Fitting an antibody to heat shock protein 67B2

A glutamate at the end of a helix, right after a glycine, marks this site on heat shock protein 67B2 from the salmon louse, Lepeophtheirus salmonis. The binder is an antibody Fv. Every complex described here is a computer model, and every outcome is a prediction rather than a measurement.

The target, possibly one domain of the protein: MSMGKQLVTRRIINFFLPDRVRSFASSVVLNPTIDYEEFEKYRKEHSKSVVIVDVRDPDELISPGAISGTVNVPLGEIANAFGELNVNEFSAKYGVEKPNATDPLVFFCLKGIRSQSAMDTVKALGFSNTANYVGSYLDWAEKNKS

The starting Fv: VH: DVQLQESGPSLVKPSQTLSLTCSVTGDSISNRSWSWIRKFPGNRLEYMGYVTSLNGNRYNPSLKSRISITRDTSKNQYYLDLNSVTTEDTATYYCANFTLDYWGQGTLVTVSA VL: DIVLTQSPATLSVTPGNSVSLSCRASQSVFNNLHWYQQKSHESPRLLIKAYTQRESGIPSRFSGSGSGTDFTLSINSVETEDFGMYFCQQFLNSRFTFGGGTKLEIK

Co-folded model of the target and the binder:
Amino acid sequence: MSMGKQLVTRRIINFFLPDRVRSFASSVVLNPTIDYEEFEKYRKEHSKSVVIVDVRDPDELISPGAISGTVNVPLGEIANAFGELNVNEFSAKYGVEKPNATDPLVFFCLKGIRSQSAMDTVKALGFSNTANYVGSYLDWAEKNKS
Amino acid sequence: DVQLQESGPSLVKPSQTLSLTCSVTGDSISNRSWSWIRKFPGNRLEYMGYVTSLNGNRYNPSLKSRISITRDTSKNQYYLDLNSVTTEDTATYYCANFTLDYWGQGTLVTVSA
Amino acid sequence: DIVLTQSPATLSVTPGNSVSLSCRASQSVFNNLHWYQQKSHESPRLLIKAYTQRESGIPSRFSGSGSGTDFTLSINSVETEDFGMYFCQQFLNSRFTFGGGTKLEIK
């Protein structure tokens, strides 16, 4: 088994037609700095294992607003989330599986400064496949005006 | 809940290696990161470094060539080794979790000939 | 590294009076500023995390405030058990630093 492992090998298993859960195509390797087009690509691809982390404070998700397909881990919680919580505690608190050390992690905030600090924190904990969406929420919102 | 306890010598001679153990009870050390801190005479705190759940380390640059932090998950312990000590390394040494929410009781180590 | 400067170094107070302790960061730490108390012969004890969040079991007379680079720990109506050292601490980018401390002592 189990848990979230695998894989090159394996997933759950899931070998039922068609393909389902556990196996992803080889993980994408992130550039450390990504732009809007890359961010939207990762956010919209629901079958990928890219975890997109919004490190803003919770009230910022209300105003100026949230971006769907992301998980909120405020900057002040990043060290605890990635350095202290085990897989069960992480998923109970944030609603997604805790990433493995090489799983792709994208960070953003309002302007890209807090998210750089979050990225540096998890890199110091051994997470090697990380990116900062430098334009962050302000760039995203500008490009999503109707 | 989770408790940390430092153990090791209280007296170390200059040029020797200071070796301390942190014993953790109430939780497994395997999936967490763990810290060492010291307090000098005069009440200055210095963060020394940590060992990660991925068995990596990061050390205070001022100590980098002298410090090693390791762990033994089968004993639920992690360790501090500080090489080539001098009298300036006299301090109370604390183990703590990574984010410094909870600390051991501390152990005073005197470096003296 | 981010330098945390605490003032005053020593604060003498009569129990019952209120005090404020200052911590200034050499660059913004956003809300990643934490306060510790250390009484004689005890380990440091986390009081306030993320500059305003009191830890479980910490009396409500302790409160934190501030922003970015300037932070304050307030103790409303100091009690005799509050005397000791107070440290601020930050760990932005997993680079941990402490302030030099403020000693709170009886006047």

That glutamate is Glu84. Antibody residues are marked VH or VL and numbered sequentially along each chain; unmarked residues belong to the target. A script chooses the replacements, and each step is compared with the incumbent, the best design so far.

1. What does isoleucine do in place of VL Asn93? The asparagine hydrogen-bonds to Ser117, rests against Asp120 and bonds through its backbone to Thr121. The replacement is predicted to be very harmful, leaving no reliable pose. Isoleucine's side chain cannot form hydrogen bonds, so it probably suits this polar stretch of helix poorly.

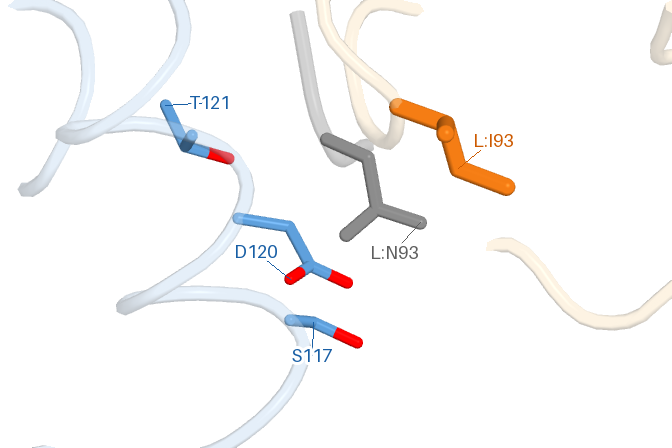
Isoleucine in place of VL Asn93 near Ser117, Asp120 and Thr121, with the old side chain gray, the new one orange and the target blue. These views use one predicted model apiece and draw its polar contacts as dashes; the text goes by what most predictions agree on, which may be fewer bonds.

2. How does isoleucine fare in place of VH Arg32? The arginine forms a salt bridge with Glu89 and a hydrogen bond to the Glu84 backbone. The variant is a far poorer predicted binder, and its position on the target becomes uncertain. A short, uncharged side chain can supply neither interaction, which likely explains the loss.

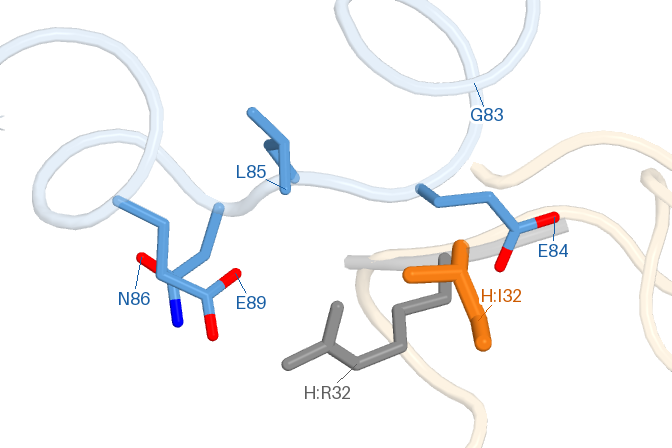
Isoleucine in place of VH Arg32, near Glu84 and Glu89.

3. What about valine in place of VH Gly56, which has no lasting contact with the target? The modelled interface improves, and this design becomes the incumbent. Valine grazes Ala124, Leu125 and Gly126, while VH Leu54 gains contact with Phe127. A small nonpolar group may help the loop settle on this hydrophobic patch.

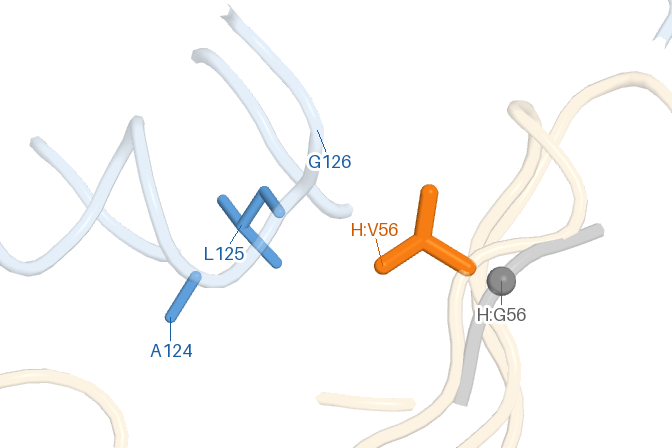
Valine in place of VH Gly56, beside Ala124, Leu125 and Gly126.

4. What follows from leucine in place of VH Arg32, with serine in place of VH Asn97? The arginine links Glu84 and Glu89, and the asparagine hydrogen-bonds to Glu84 and lies against it. The pair is far inferior by the score and yields no dependable complex. Losing arginine could be enough, as in step 2, so serine's own effect is unknown.

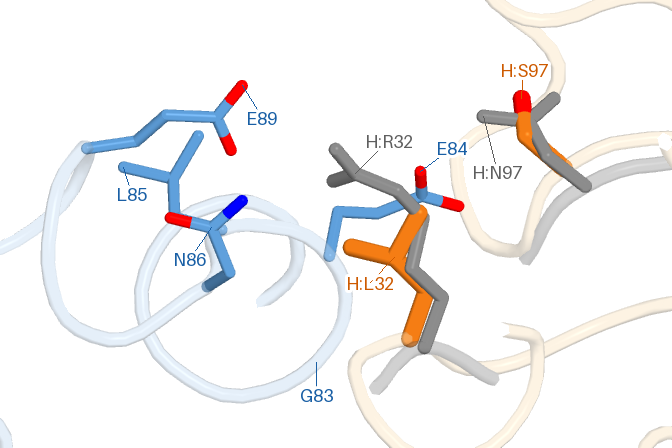
Leucine in place of VH Arg32 and serine in place of VH Asn97, with Glu84 and Glu89.

5. How about valine in place of VH Arg32 and glycine in place of VH Ser33? Beside the arginine's bonds to Glu84 and Glu89, the serine hydrogen-bonds to the Gly83 backbone through both its side chain and its main chain. The modelled interface deteriorates sharply, with no convincing placement. Removing neighboring polar anchors is a plausible cause, though their shares cannot be separated.

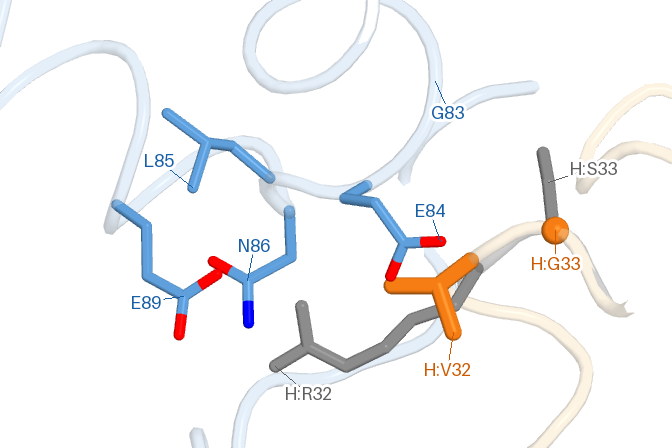
Valine in place of VH Arg32 and glycine in place of VH Ser33, near Gly83, Glu84 and Glu89.

6. What happens with tryptophan in place of both VL Phe30 and VL Phe91? The first ring sits against Leu75, Ile113 and Arg114, the second against Ala79. The result is a poorer predicted binder. VL Trp30 keeps Leu75 and Arg114 but loses Ile113, VL Trp91 stays on Ala79, and VL Leu92 picks up Leu75. The larger rings may fit less neatly, but neither is tested alone.

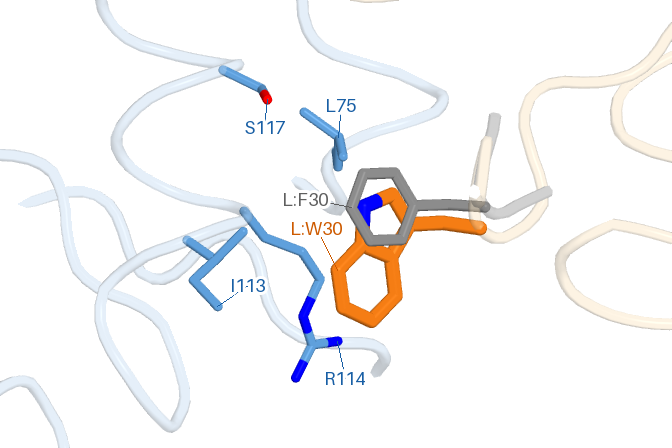
Tryptophan in place of VL Phe30, by Leu75, Ile113 and Arg114.

7. What comes of aspartate in place of VH Phe98, plus phenylalanine in place of VH Tyr102? The old phenylalanine covers Ala79, Gly83 and Leu125, whereas the tyrosine only brushes Glu84. Together the replacements are predicted to be very harmful, and no trustworthy pose emerges. Aspartate is the likelier cause, since it brings negative charge to a nonpolar surface next to Glu84, but the pairing leaves that unproven.

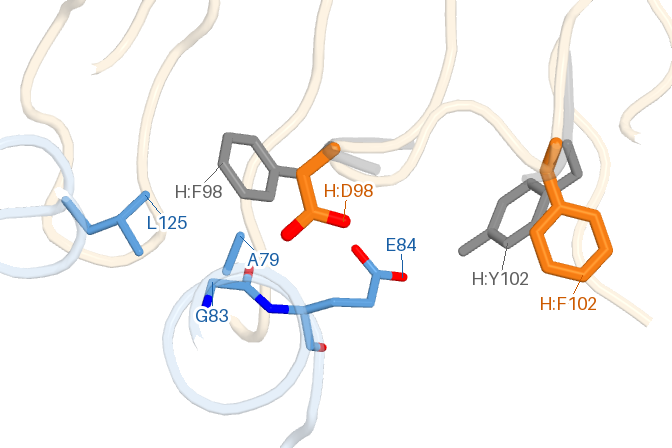
Aspartate in place of VH Phe98 and phenylalanine in place of VH Tyr102, drawn on the incumbent's pose with Ala79, Gly83, Glu84 and Leu125.

8. How does valine behave in place of VH Ser33, the hydrogen-bonding partner of Gly83? This design is inferior by the score. Valine keeps the main-chain bond and presses on Gly83 and Leu125, but the side-chain bond is gone. Elsewhere, VH Thr99 gains a backbone bond to Glu84, and VH Leu54 leaves Phe127. The added packing apparently fails to make up for serine's hydroxyl.

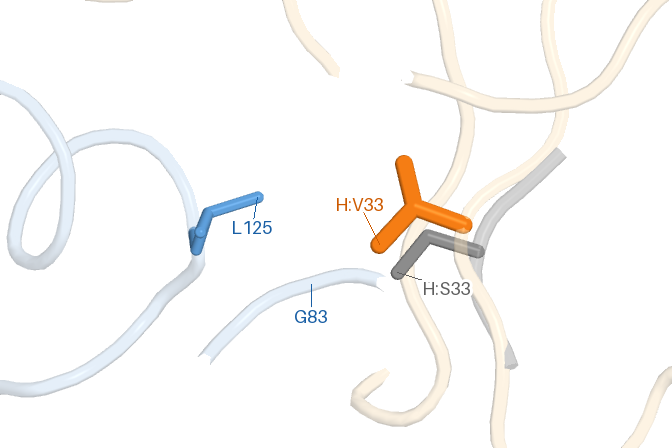
Valine in place of VH Ser33, beside Gly83 and Leu125.

9. What is the effect of histidine in place of VH Asp101 and arginine in place of VL Ser94? The aspartate lightly touches Asn80, and the serine skims Thr121, Ala124 and Leu125. The modelled interface deteriorates. Histidine finds no stable partner, while arginine lies on Ala124 and VL Phe91 reaches Thr121. However, VL Asn93 loses its packing on Ser117 and its backbone bond to Thr121, a disturbance that may outweigh those gains.

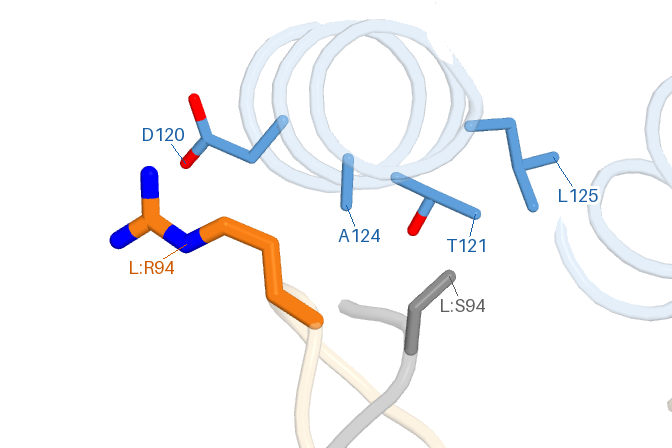
Arginine in place of VL Ser94, near Thr121, Ala124 and Leu125.

10. And phenylalanine in place of VH Ser33, which bonds to the Gly83 backbone? The variant is a much poorer predicted binder, without a credible docked position. Like valine, phenylalanine lacks the hydroxyl, and its greater bulk probably also prevents close approach to the glycine.

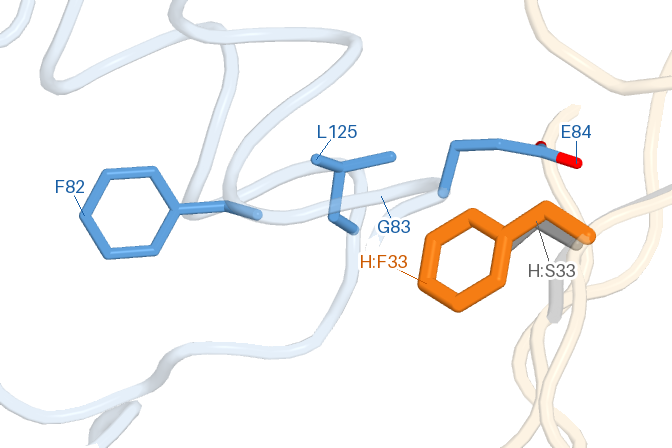
Phenylalanine in place of VH Ser33, with Phe82, Gly83, Glu84 and Leu125.

11. What do tyrosine in place of VH Arg32 and leucine in place of VH Tyr50 bring? The arginine holds Glu84 and Glu89, and the original tyrosine hydrogen-bonds to the Ala124 backbone. By the score the design is far inferior, and its pose is unresolved. The new tyrosine cannot form a salt bridge, and leucine has no hydroxyl to offer Ala124. Either loss could contribute.

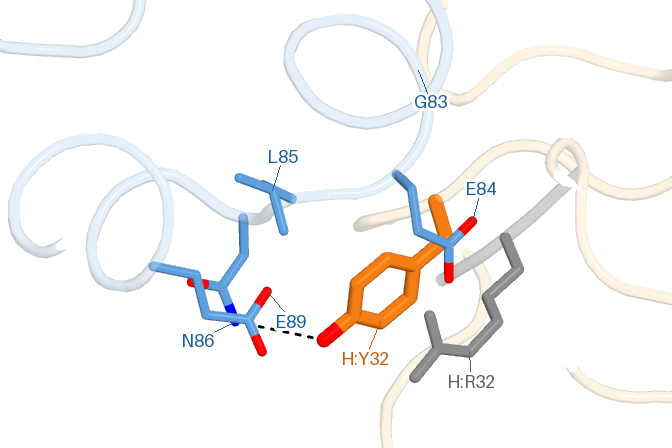
Tyrosine in place of VH Arg32, near Glu84 and Glu89.

12. Where does leucine in place of VH Phe98 lead? The ring lies across Ala79, Gly83 and Leu125. The replacement is predicted to be helpful and joins VH Val56 in the incumbent. Leucine keeps Gly83 and Leu125 and trades Ala79 for Glu84. VL Asn31 bonds to Asp57 and VL Leu92 meets Leu75, although VH Ser33 loses its main-chain bond to Gly83. Unlike aspartate, leucine preserves the nonpolar character, and its smaller size may let the loops seat better.

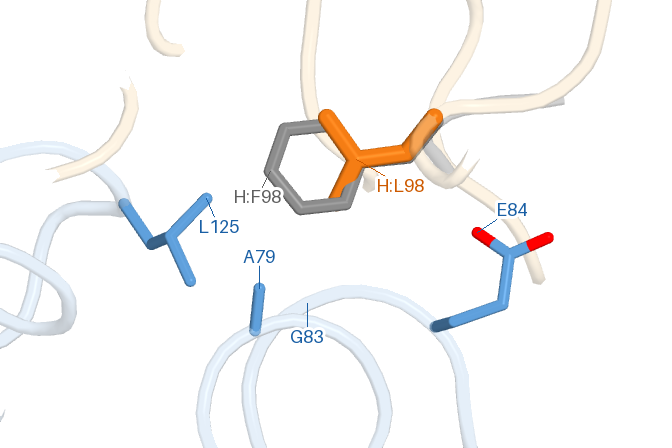
Leucine in place of VH Phe98, among Ala79, Gly83, Glu84 and Leu125.

13. What about tyrosine in place of VH Ser53, alongside phenylalanine in place of VH Thr99? The serine makes no regular contact, and the threonine rests on Ala79 and Asn80. The modelled interface deteriorates greatly. Tyrosine reaches Lys98, phenylalanine retains only Asn80, and VH Tyr102 bonds to Glu84. Meanwhile VH Leu98 leaves Leu125 and VL Leu92 leaves Leu75. Extra bulk may be displacing the hydrophobic contacts, but either ring could be responsible.

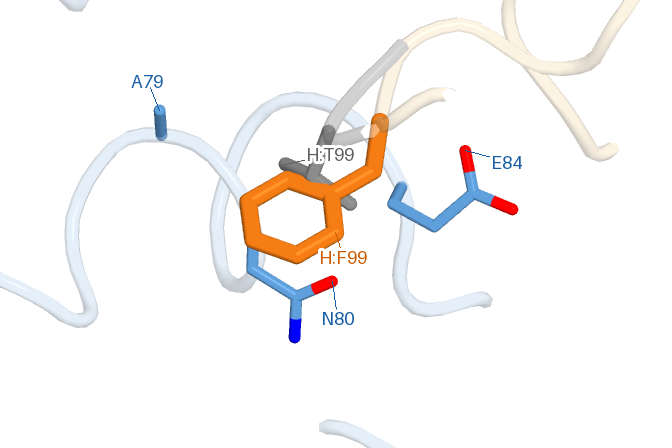
Phenylalanine in place of VH Thr99, by Ala79, Asn80 and Glu84.

14. How do phenylalanine in place of VH Ser53 and leucine in place of VL Asn32 fare? Neither original residue touches the target consistently. The pair gives a better predicted binder, and both replacements enter the incumbent. Phenylalanine settles on Gly83 and Phe127, leucine on Leu75 and Gly76, and VH Thr52 bonds to the Leu125 backbone. VL Asn31 loses Asp57, and VL Leu92 loses Leu75. Covering more nonpolar surface probably helps, though neither replacement can claim the credit alone.

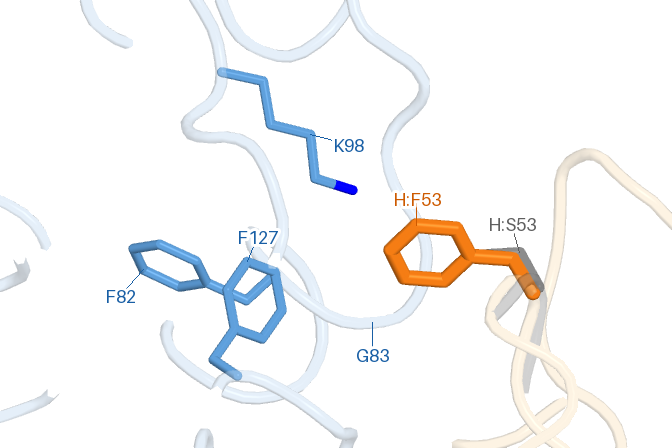
Phenylalanine in place of VH Ser53, with Phe82, Gly83, Lys98 and Phe127.

The best design overall combines VH Phe53, VH Val56, VH Leu98 and VL Leu32. It is a far better predicted binder than the starting Fv, and its interface is modelled with confidence.

Its sequence: VH: DVQLQESGPSLVKPSQTLSLTCSVTGDSISNRSWSWIRKFPGNRLEYMGYVTFLNVNRYNPSLKSRISITRDTSKNQYYLDLNSVTTEDTATYYCANLTLDYWGQGTLVTVSA VL: DIVLTQSPATLSVTPGNSVSLSCRASQSVFNLLHWYQQKSHESPRLLIKAYTQRESGIPSRFSGSGSGTDFTLSINSVETEDFGMYFCQQFLNSRFTFGGGTKLEIK

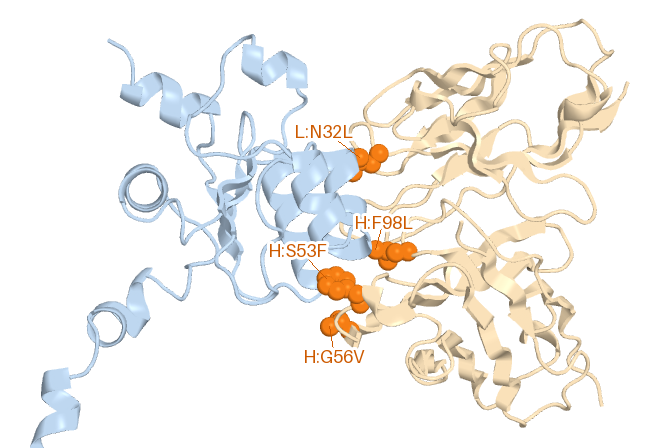
The final complex, target pale blue and binder pale orange, with side chains that differ from the start as orange spheres.

For this target, the predictions favor keeping the polar anchors: VH Arg32 for Glu89 and the Glu84 backbone, small VH Ser33 for Gly83, and VL Asn93 by Asp120 and Thr121. Around them, they favor moderate nonpolar side chains, with VH Leu98 over Gly83, Glu84 and Leu125, and VH Val56 on Leu125. VH Phe53 by Phe127 and VL Leu32 by Leu75 are supported as a pair.

The clearest thing to avoid is trading a polar anchor for a hydrophobic side chain. On the weaker evidence of paired replacements, the predictions also discourage negative charge at VH 98 and larger side chains at VH 99, VL 30, VL 91 and VL 94.